Target, the PH domain of zebrafish Pleckstrin homology domain-containing family J member 1: PTQRAAELGMRGPKKGDVVKKRFVKLIVNFLFYFRTDEDEPIGALLLEQCRVEREDLQVFSIVFLDEAERKYLFECDSQEQCAEWIDAIIKASY
Starting nanobody, the first baseline: QVQLQESGGGLVQAGGSLRLSCAASGSKKVPSFMGWYRQAPGKQREFVAISFHGETYYAGSVKGRFTISRDNAKNTVYLQMNSLEPEDTAVYYCNVLIGNQFYWGQGTQVTVSA

The predicted pose of the binder on its target:
């Protein structure tokens, strides 16, 4: 079904957040992220009222359209992987 | 092996109520995420209600009518569906996250007649 998973670089929206490796899983309209060596999710993003932006050849972001305009940044391992993740998230956010 | 058993679906008249249950067995771990999705014929599967880290989330179309709850001792999630409308007709799927693995139930049919 509508699942996708990979290790990606991920940066949260808060000042001072840095890119860290996360195991990222897409399930229907949720994006879950984990520390790469742990079973428990660190958090989840509900893909509603958000947009996906291409930041670079291998970098995309998800921007939530709430008052804080939270922005999460993701670094992929290839241009193709980035394109595939962008497409999947756009479809999941509908 | 983790197995999900959904129950509680059926035929009900508009305005009626149903309570869905989904019991997870075969794991010592408590699910960190439990939720309900639904799929009507010819439509994409859509989120209905989610319980994650003590928070609940509802699709706009069901907010105020549906209530998700969970019993961690039984590894069971419930969906209380009130004021049902024909547009709620769908197969309802339980979805859980145990460790880093997602599991889906086989689905239970809910049919709401006018």
């Amino acid at each position: 079904p509508t699942q996708r998973a990979a290790e990606l670089g991920m940066r949260g929206p808060k000042k001072g957040d840095v890119v860290k490796k996360r195991f990222v899983k897409l399930i229907v309209n949720f994006l879950f992220y984990f520390r790469t060596d742990e079973d428990e999710p660190i958090g989840a993003l509900l893909l509603e009222q958000c947009r996906v932006e291409r930041e670079d050849l291998q970098v995309f972001s998800i921007v939530f359209l709430d008052e804080a305009e939270r922005k999460y940044l993701f670094e992929c391992d290839s241009q193709e992987q980035c394109a595939e993740w962008i497409d999947a998230i756009i479809k999941a956010s509908y | 092996q983790v197995q999900l058993q959904e129950s509680g679906g059926g035929l009900v008249q508009a305005g009626g109520s149903l309570r869905l249950s989904c019991a997870a067995s075969g794991s010592k771990k408590v699910p960190s995420f439990m939720g309900w999705y639904r799929q009507a014929p010819g439509k994409q599967r859509e989120f209905v209600a989610i319980s994650f880290h003590g928070e609940t989330y509802y699709a706009g179309s069901v907010k105020g009518r549906f209530t998700i709850s969970r019993d961690n001792a039984k590894n069971t999630v419930y969906l209380q569906m009130n004021s049902l409308e024909p547009e709620d007709t769908a197969v309802y799927y339980c979805n859980v996250l145990i460790g880093n693995q997602f599991y889906w139930g086989q689905g239970t049919q809910v049919t709401v007649s006018a």

Both chains are numbered sequentially from the first residue shown. Everything said here about structure and binding was computed, not measured in a laboratory.

The site on the target is a greasy patch with a charged rim. Strands supply Phe23, Ile27, Phe30, Phe32, Phe34, Ile42, Gly43, Ala44 and Leu46, with Lys25 among them. A neighboring loop, Arg35 to Pro41, carries the acidic residues Asp37, Glu38, Asp39 and Glu40.

In the starting model, the nanobody's Phe33 (CDR1), Ile50 and Phe52 (CDR2), and Leu97 and Phe102 (CDR3) cover the patch. Its Lys29 (CDR1) forms a salt bridge with target Asp39, and the backbone of its Asn100 (CDR3) hydrogen-bonds to target Lys25. Framework residues Tyr37, Phe47 and Trp104 fill in the edge.

### Round 1: positions 33, 50, 53 and 102

The substitutions were phenylalanine 33 to tyrosine, isoleucine 50 to leucine, histidine 53 to tyrosine and phenylalanine 102 to methionine. Together they made the nanobody less likely to bind, by the model, so the baseline stayed. Phe33 had sat against target Phe32, Ile50 against Phe30, and Phe102 against Lys25, Ile27 and Phe32. The variant's placement was too uncertain to read new contacts, and the four effects cannot be separated.

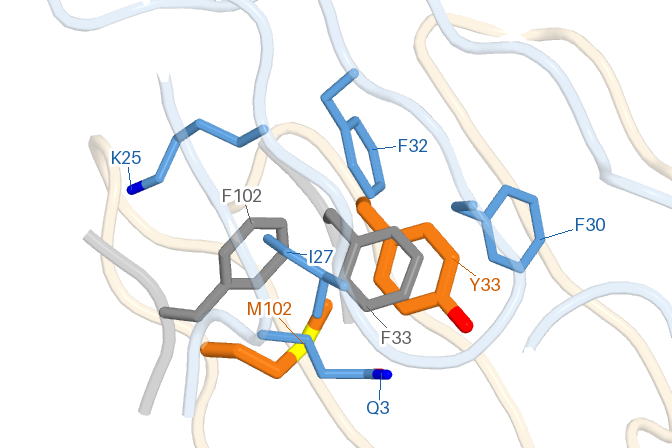
Phenylalanine 33 to tyrosine and phenylalanine 102 to methionine near target Gln3, Lys25, Ile27, Phe30 and Phe32, with old side chains gray, new ones orange and target residues blue. Each close-up shows one of several predicted models, with close polar atoms joined by dashes; only those that persist from model to model count as bonds in the text.

### Round 2: positions 32, 53, 99 and 100

This round combined serine 32 to alanine, histidine 53 to tyrosine, glycine 99 to arginine and asparagine 100 to arginine. Predicted affinity was about the same, and the baseline stayed. Ala32 kept the contact with target Pro41, while Tyr53 gained hydrogen bonds to Glu40 and to the backbone of Pro41. Arg99 lay against Asp39. Arg100 reached Phe23, Phe34 and Asp39, and its side chain hydrogen-bonded to the backbone of Arg35, Thr36 and Glu38. The contacts don't show why so many additions brought no net gain.

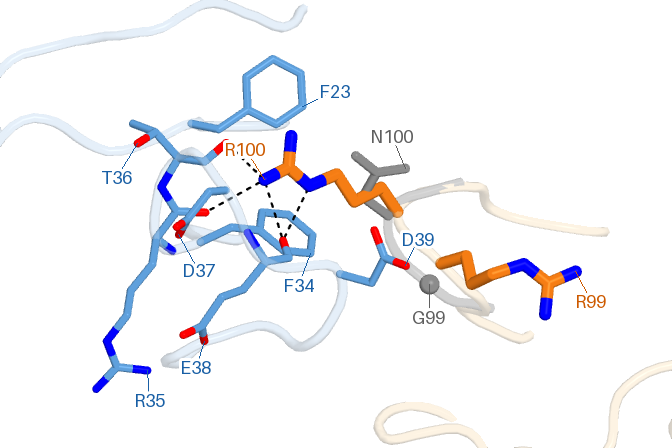
Glycine 99 to arginine and asparagine 100 to arginine, near target Phe23, Phe34, Arg35, Thr36, Asp37, Glu38 and Asp39.

### Round 3: position 55

Glutamate 55 to arginine, in CDR2, was predicted to be neutral, leaving the baseline in place. Neither side chain held a steady contact with the target. Reversing a charge probably matters little where nothing on the target is close enough to feel it strongly.

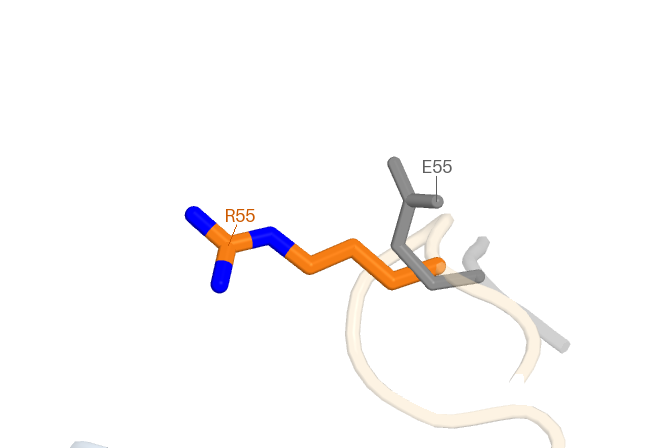
Glutamate 55 to arginine, with no target residue close enough to be drawn.

### Round 4: positions 50, 52, 97 and 100

Here isoleucine 50 became valine, phenylalanine 52 lysine, leucine 97 phenylalanine and asparagine 100 aspartate. The set was expected to reduce affinity, and the baseline was kept. Phe52 had covered target Phe32, Pro41, Gly43 and Ala44, and Leu97 had touched Phe34 and Pro41. Placing a charged lysine in that greasy spot is a plausible cost, but the variant had no trustworthy pose and the four changes came together.

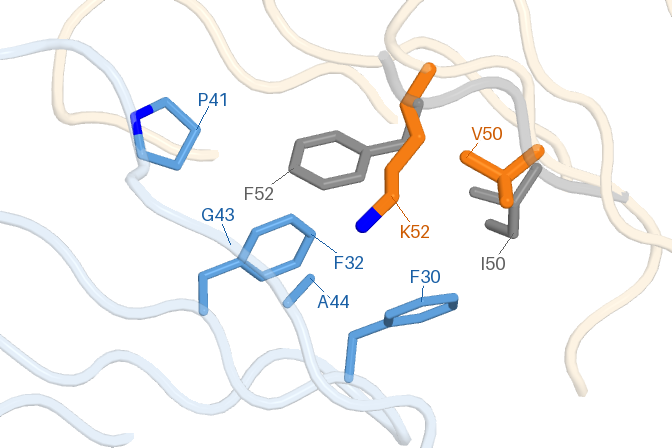
Isoleucine 50 to valine and phenylalanine 52 to lysine, laid onto the earlier design's pose near target Phe30, Phe32, Pro41, Gly43 and Ala44.

### Round 5: position 99

Glycine 99 to asparagine, in CDR3, left predicted affinity essentially unchanged, so the baseline did not move. Asn99 only grazed target Asp39. Around it, Ser32 exchanged its packing on Pro41 for a hydrogen bond to Glu40, and Asn100 gained hydrogen bonds to Lys25 and Asp39, while Phe102 lost its contact with Lys25. These gains and losses may roughly cancel.

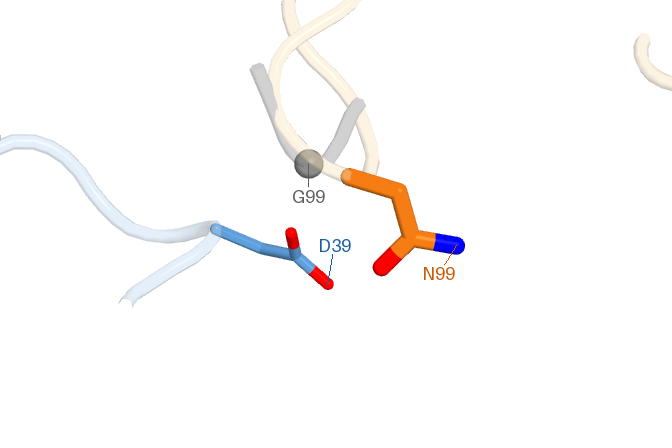
Glycine 99 to asparagine, beside target Asp39.

### Round 6: positions 54, 100, 101 and 102

The substitutions were glycine 54 to tyrosine, asparagine 100 to arginine, glutamine 101 to aspartate and phenylalanine 102 to isoleucine. Predicted affinity rose, and this design became the new baseline. Arg100 kept the backbone hydrogen bond to target Lys25 and added a salt bridge with Asp39, side-chain hydrogen bonds to the backbone of Arg35, Thr36 and Glu38, and packing on Phe23. Ile102 kept only Ile27 of its predecessor's contacts, and Tyr54 touched nothing steadily. Arginine's positive charge suits this acidic loop, a likely but unisolated source of the gain.

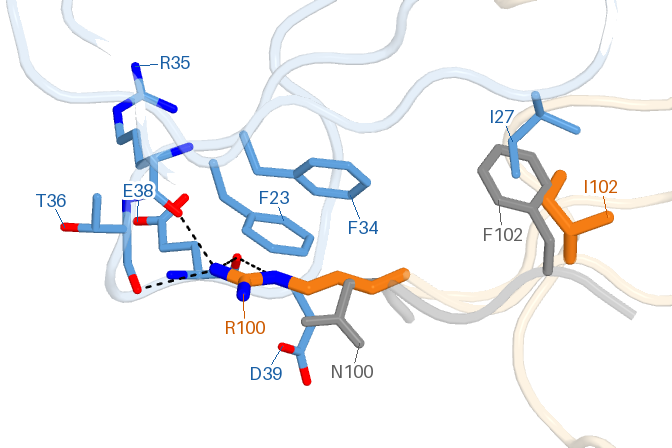
Asparagine 100 to arginine and phenylalanine 102 to isoleucine, near target Phe23, Ile27, Phe34, Arg35, Thr36, Glu38 and Asp39.

### Round 7: positions 53, 99 and 101

Histidine 53 to tryptophan, glycine 99 to tyrosine and aspartate 101 to glutamate were together predicted to be deleterious, and the baseline stood. This happened despite new salt bridges, from Glu101 to target Lys25 and from Lys29 to Glu40. Trp53 made only light contact with Glu40 and Pro41, Tyr99 lay against Asp39, and Phe47 lost its packing on Asn29. The contacts do not clearly account for the drop.

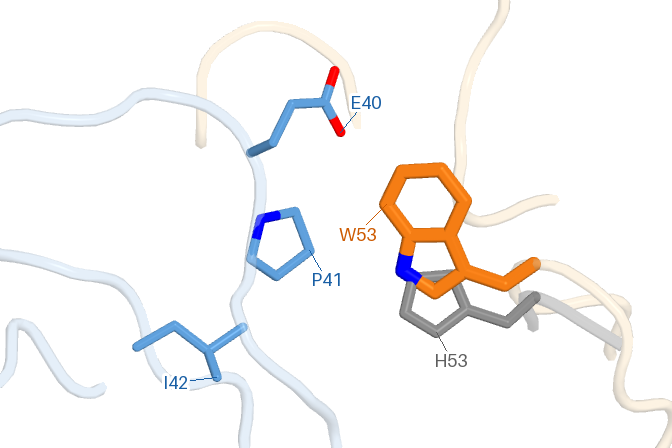
Histidine 53 to tryptophan, near target Glu40, Pro41 and Ile42.

### Round 8: positions 53, 55 and 56

This round changed three CDR2 residues: histidine 53 to tyrosine, glutamate 55 to arginine and threonine 56 to proline. The variant was more likely to bind, by the model, and became the baseline. His53 had only brushed target Ile42; Tyr53 hydrogen-bonded to Glu40 and to the backbone of Pro41. Arg55 and Pro56 had no steady contacts. Tyrosine's ability to hydrogen-bond is the visible candidate for the gain, though the three were not tested apart.

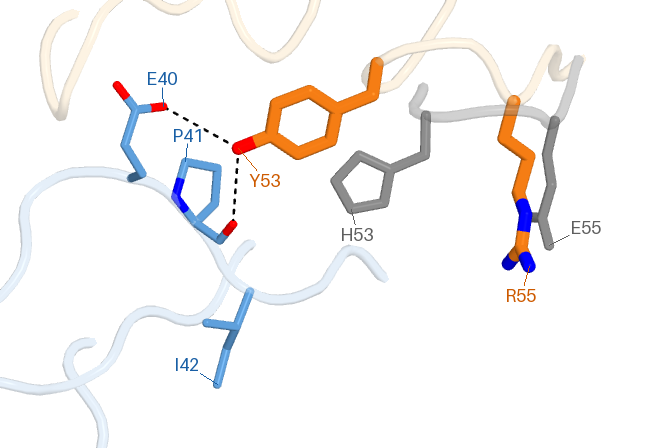
Histidine 53 to tyrosine and glutamate 55 to arginine, near target Glu40, Pro41 and Ile42.

### Round 9: positions 29, 52, 97 and 99

Lysine 29 to tyrosine, phenylalanine 52 to leucine, leucine 97 to arginine and glycine 99 to asparagine made up this set. Predicted affinity fell sharply, so the baseline remained. Lys29 had paired with target Asp39, Phe52 had covered Phe32, Pro41, Gly43 and Ala44, and Leu97 had rested on Phe32. With no reliable pose for the variant, the blame cannot be divided, though a charged arginine replacing Leu97 beside a phenylalanine looks unfavorable.

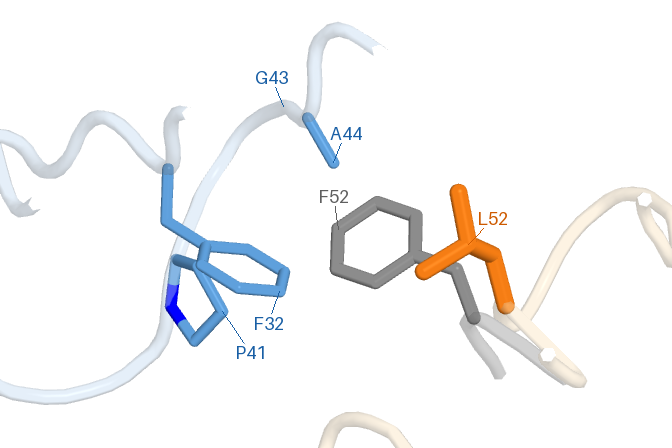
Phenylalanine 52 to leucine, laid onto the earlier design's pose near target Phe32, Pro41, Gly43 and Ala44.

### Round 10: position 102

Isoleucine 102 to methionine, in CDR3, was predicted to be beneficial and was carried into the baseline. Ile102 had touched target Ile27 alone; Met102 covered both Ile27 and Phe32. The longer nonpolar side chain probably gains by covering more of the greasy surface.

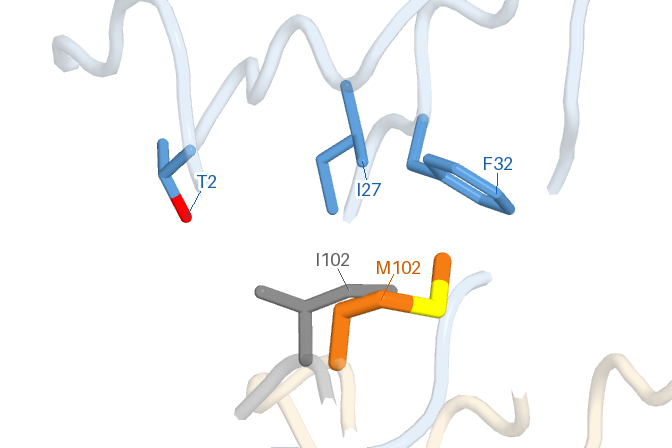
Isoleucine 102 to methionine, near target Thr2, Ile27 and Phe32.

### Round 11: positions 32, 33, 50 and 52

The four substitutions were serine 32 to aspartate, phenylalanine 33 to glycine, isoleucine 50 to valine and phenylalanine 52 to asparagine. They were expected to reduce affinity greatly, and the baseline was retained. Phe33 had packed against target Phe30 and Phe32, and Phe52 against Phe32, Pro41, Gly43 and Ala44. Losing two aromatic side chains at a greasy patch is a reasonable explanation, but the new pose was unreliable and the set was not dissected.

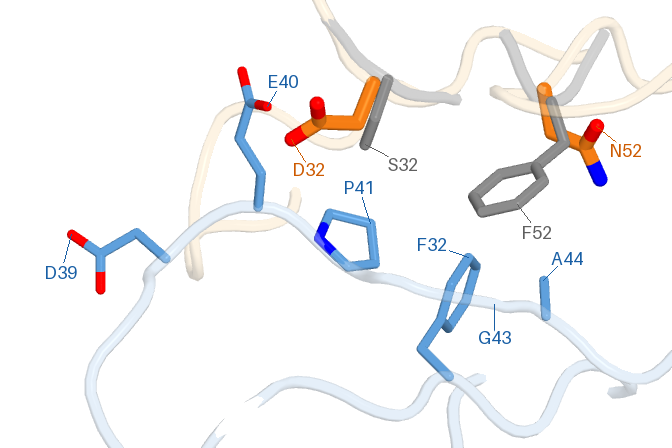
Serine 32 to aspartate and phenylalanine 52 to asparagine, laid onto the earlier design's pose near target Phe32, Asp39, Glu40, Pro41, Gly43 and Ala44.

### Round 12: positions 33, 50, 52 and 53

Phenylalanine 33 to glycine came with isoleucine 50 to histidine, phenylalanine 52 to proline and tyrosine 53 to tryptophan. The result was much less likely to bind, by the model, and the baseline held. At stake were the packing of Phe33 and Ile50 on target Phe30, the broad contact of Phe52, and the hydrogen bond from Tyr53 to the backbone of Pro41. No dependable pose showed what replaced them, and no single change can be singled out.

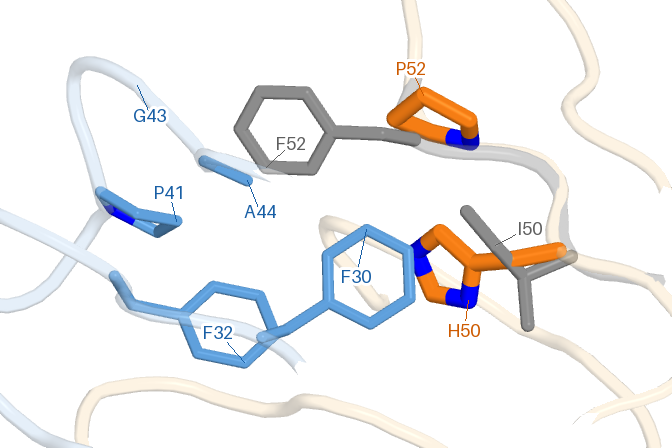
Isoleucine 50 to histidine and phenylalanine 52 to proline, laid onto the earlier design's pose near target Phe30, Phe32, Pro41, Gly43 and Ala44.

### Round 13: position 53

Tyrosine 53 to leucine, tested alone, lowered predicted affinity, and the baseline was unchanged. The hydrogen bond to the backbone of target Pro41 disappeared, leaving a faint contact with Ile42. Tyr57 also lost Leu46, and Leu97 lost Pro41. Leucine's side chain cannot hydrogen-bond, which probably explains part of the loss.

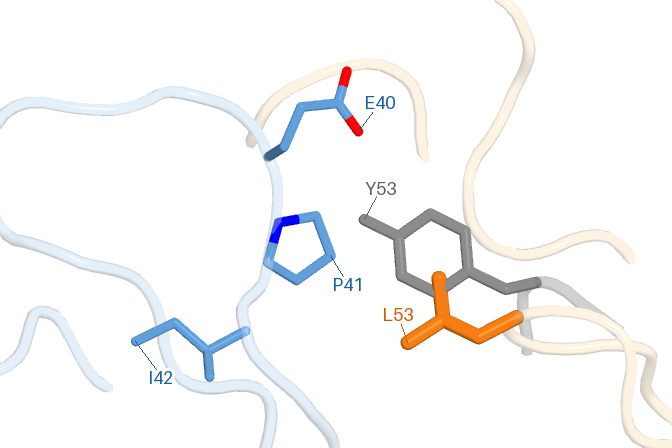
Tyrosine 53 to leucine, near target Glu40, Pro41 and Ile42.

### Round 14: positions 29, 32, 52 and 100

Lysine 29 to tyrosine, serine 32 to tyrosine, phenylalanine 52 to tryptophan and arginine 100 to aspartate were predicted to be strongly deleterious as a group. The baseline stayed. Arg100 had joined target Asp39, Phe23 and Phe34 to the backbone of the acidic loop. An aspartate there would bring negative charge toward negative charge, a likely penalty, although three other changes came with it and the pose was not trustworthy.

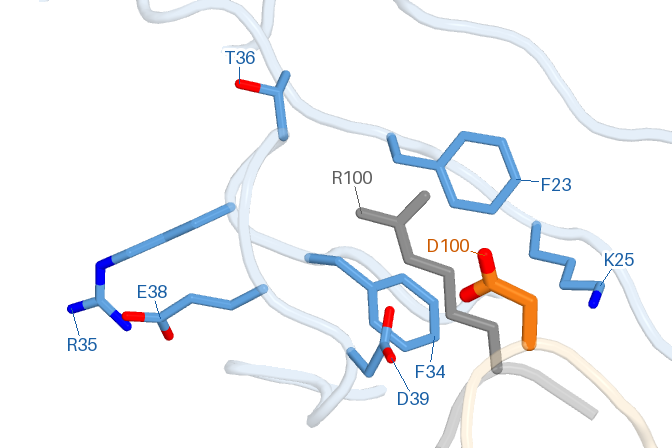
Arginine 100 to aspartate, laid onto the earlier design's pose near target Phe23, Lys25, Phe34, Arg35, Thr36, Glu38 and Asp39.

### Round 15: position 52

Phenylalanine 52 to leucine, this time alone, caused a large fall in predicted affinity, and the baseline was kept. Phe52 had covered target Phe32, Pro41, Gly43 and Ala44; Leu52 held on to Ala44 only. Both side chains are greasy, so the loss likely reflects leucine's smaller size and missing aromatic ring.

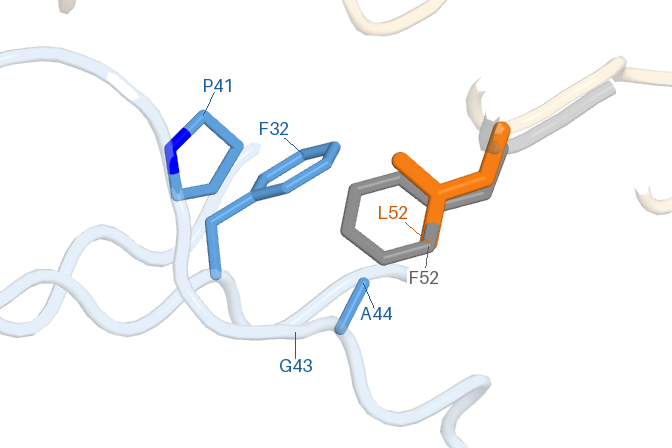
Phenylalanine 52 to leucine, near target Phe32, Pro41, Gly43 and Ala44.

### Round 16: positions 33, 57, 99 and 102

The set was phenylalanine 33 to glutamine, tyrosine 57 to valine, glycine 99 to glutamate and methionine 102 to histidine. Predicted affinity was far lower, leaving the baseline as it was. Gln33 lost target Phe30, Val57 lost Leu46, and Glu99 placed a negative charge close to Asp39. His102 kept Ile27 and Phe32 and even gained a hydrogen bond to Lys25. Like charges at position 99 may have hurt, but the shares are unknown.

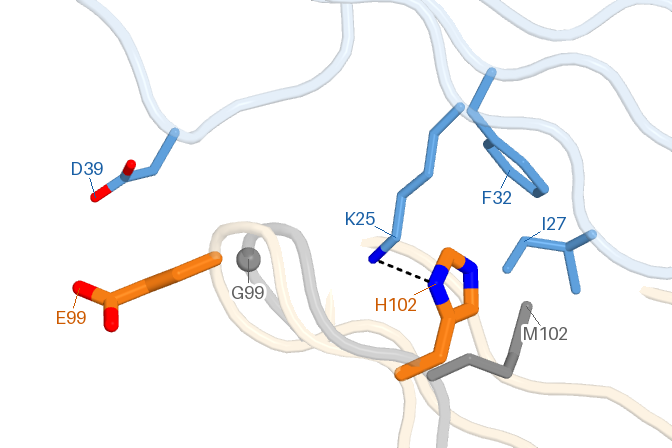
Glycine 99 to glutamate and methionine 102 to histidine, near target Lys25, Ile27, Phe32 and Asp39.

### Round 17: position 29

Lysine 29 to serine, in CDR1, was predicted to be neutral, so the baseline carried on unchanged. In this baseline's model Lys29 had only skirted target Glu40, and Ser29 had no steady contact. A charge held so loosely probably contributes little.

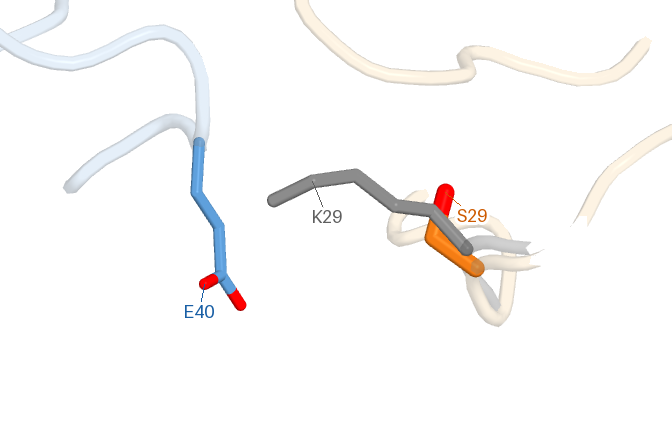
Lysine 29 to serine, near target Glu40.

### Round 18: position 50

Isoleucine 50 to threonine, in CDR2, was expected to enhance affinity and became part of the baseline. Thr50 still packed on target Phe30, as Ile50 had, while Leu97 lost its contact with Pro41. The contacts do not explain the improvement; they show only that the smaller, more polar side chain kept its place against Phe30.

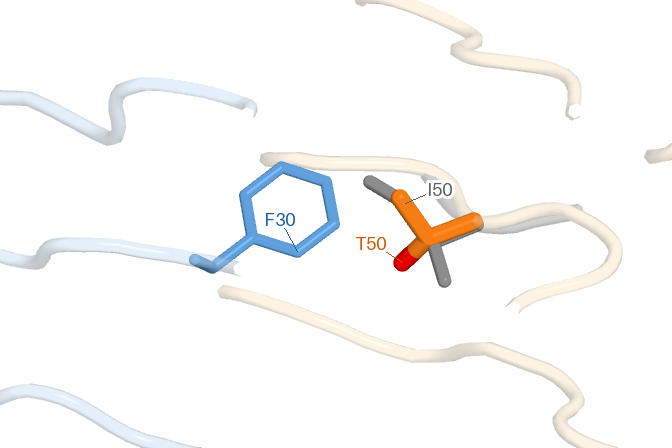
Isoleucine 50 to threonine, near target Phe30.

### Round 19: position 97

Leucine 97 to glutamine, in CDR3, made binding far less likely, by the model, and the baseline stood. Leu97 had packed on target Phe32. The variant had no pose firm enough to read, but a polar amide is probably a poor replacement for a greasy side chain in this setting.

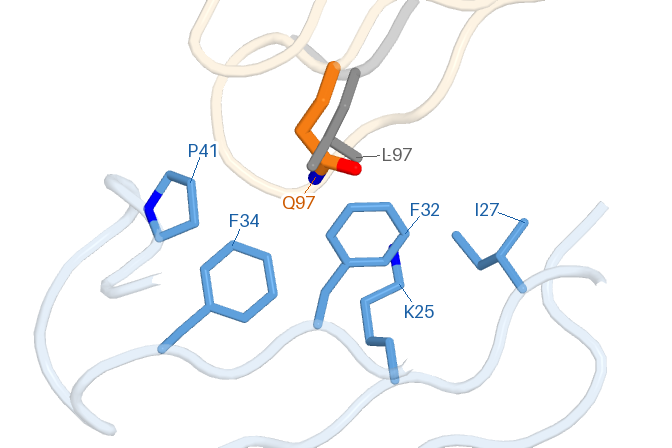
Leucine 97 to glutamine, near target Lys25, Ile27, Phe32, Phe34 and Pro41.

### The final design and what this target wants

The best design overall was the baseline set in round 18, with a predicted affinity far higher than the starting nanobody's: QVQLQESGGGLVQAGGSLRLSCAASGSKKVPSFMGWYRQAPGKQREFVATSFYYRPYYAGSVKGRFTISRDNAKNTVYLQMNSLEPEDTAVYYCNVLIGRDMYWGQGTQVTVSA

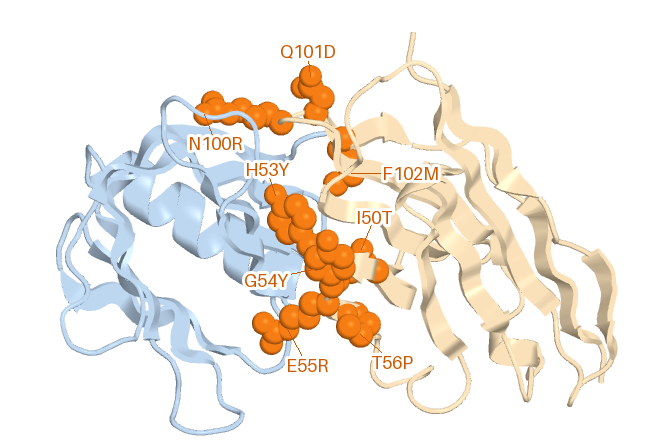
The whole final complex, with the target pale blue, the nanobody pale orange and the side chains that differ from the start shown as orange spheres.

The predictions favor a greasy center. Position 52 wants phenylalanine: leucine alone was very costly there, and every other replacement came in a losing set. Position 97 wants leucine, since glutamine alone was just as damaging. Phe33 also looks worth keeping, although its replacements were never tested alone. At 102, methionine beat isoleucine directly. At 50, threonine beat isoleucine, so a smaller side chain is welcome against target Phe30.

Around that center, the predictions favor tyrosine at 53, where it can hydrogen-bond near target Pro41; leucine was worse. Arginine at 100 suits the acidic loop and appeared in a winning set, but also in a neutral one, so its own worth is unproven.

Positions 29 and 55 tolerated single changes, as did 99 with asparagine, so they look like poor places to seek large gains. What to avoid is polar or charged replacements in the greasy center and, more tentatively, added negative charge facing the target's Asp39.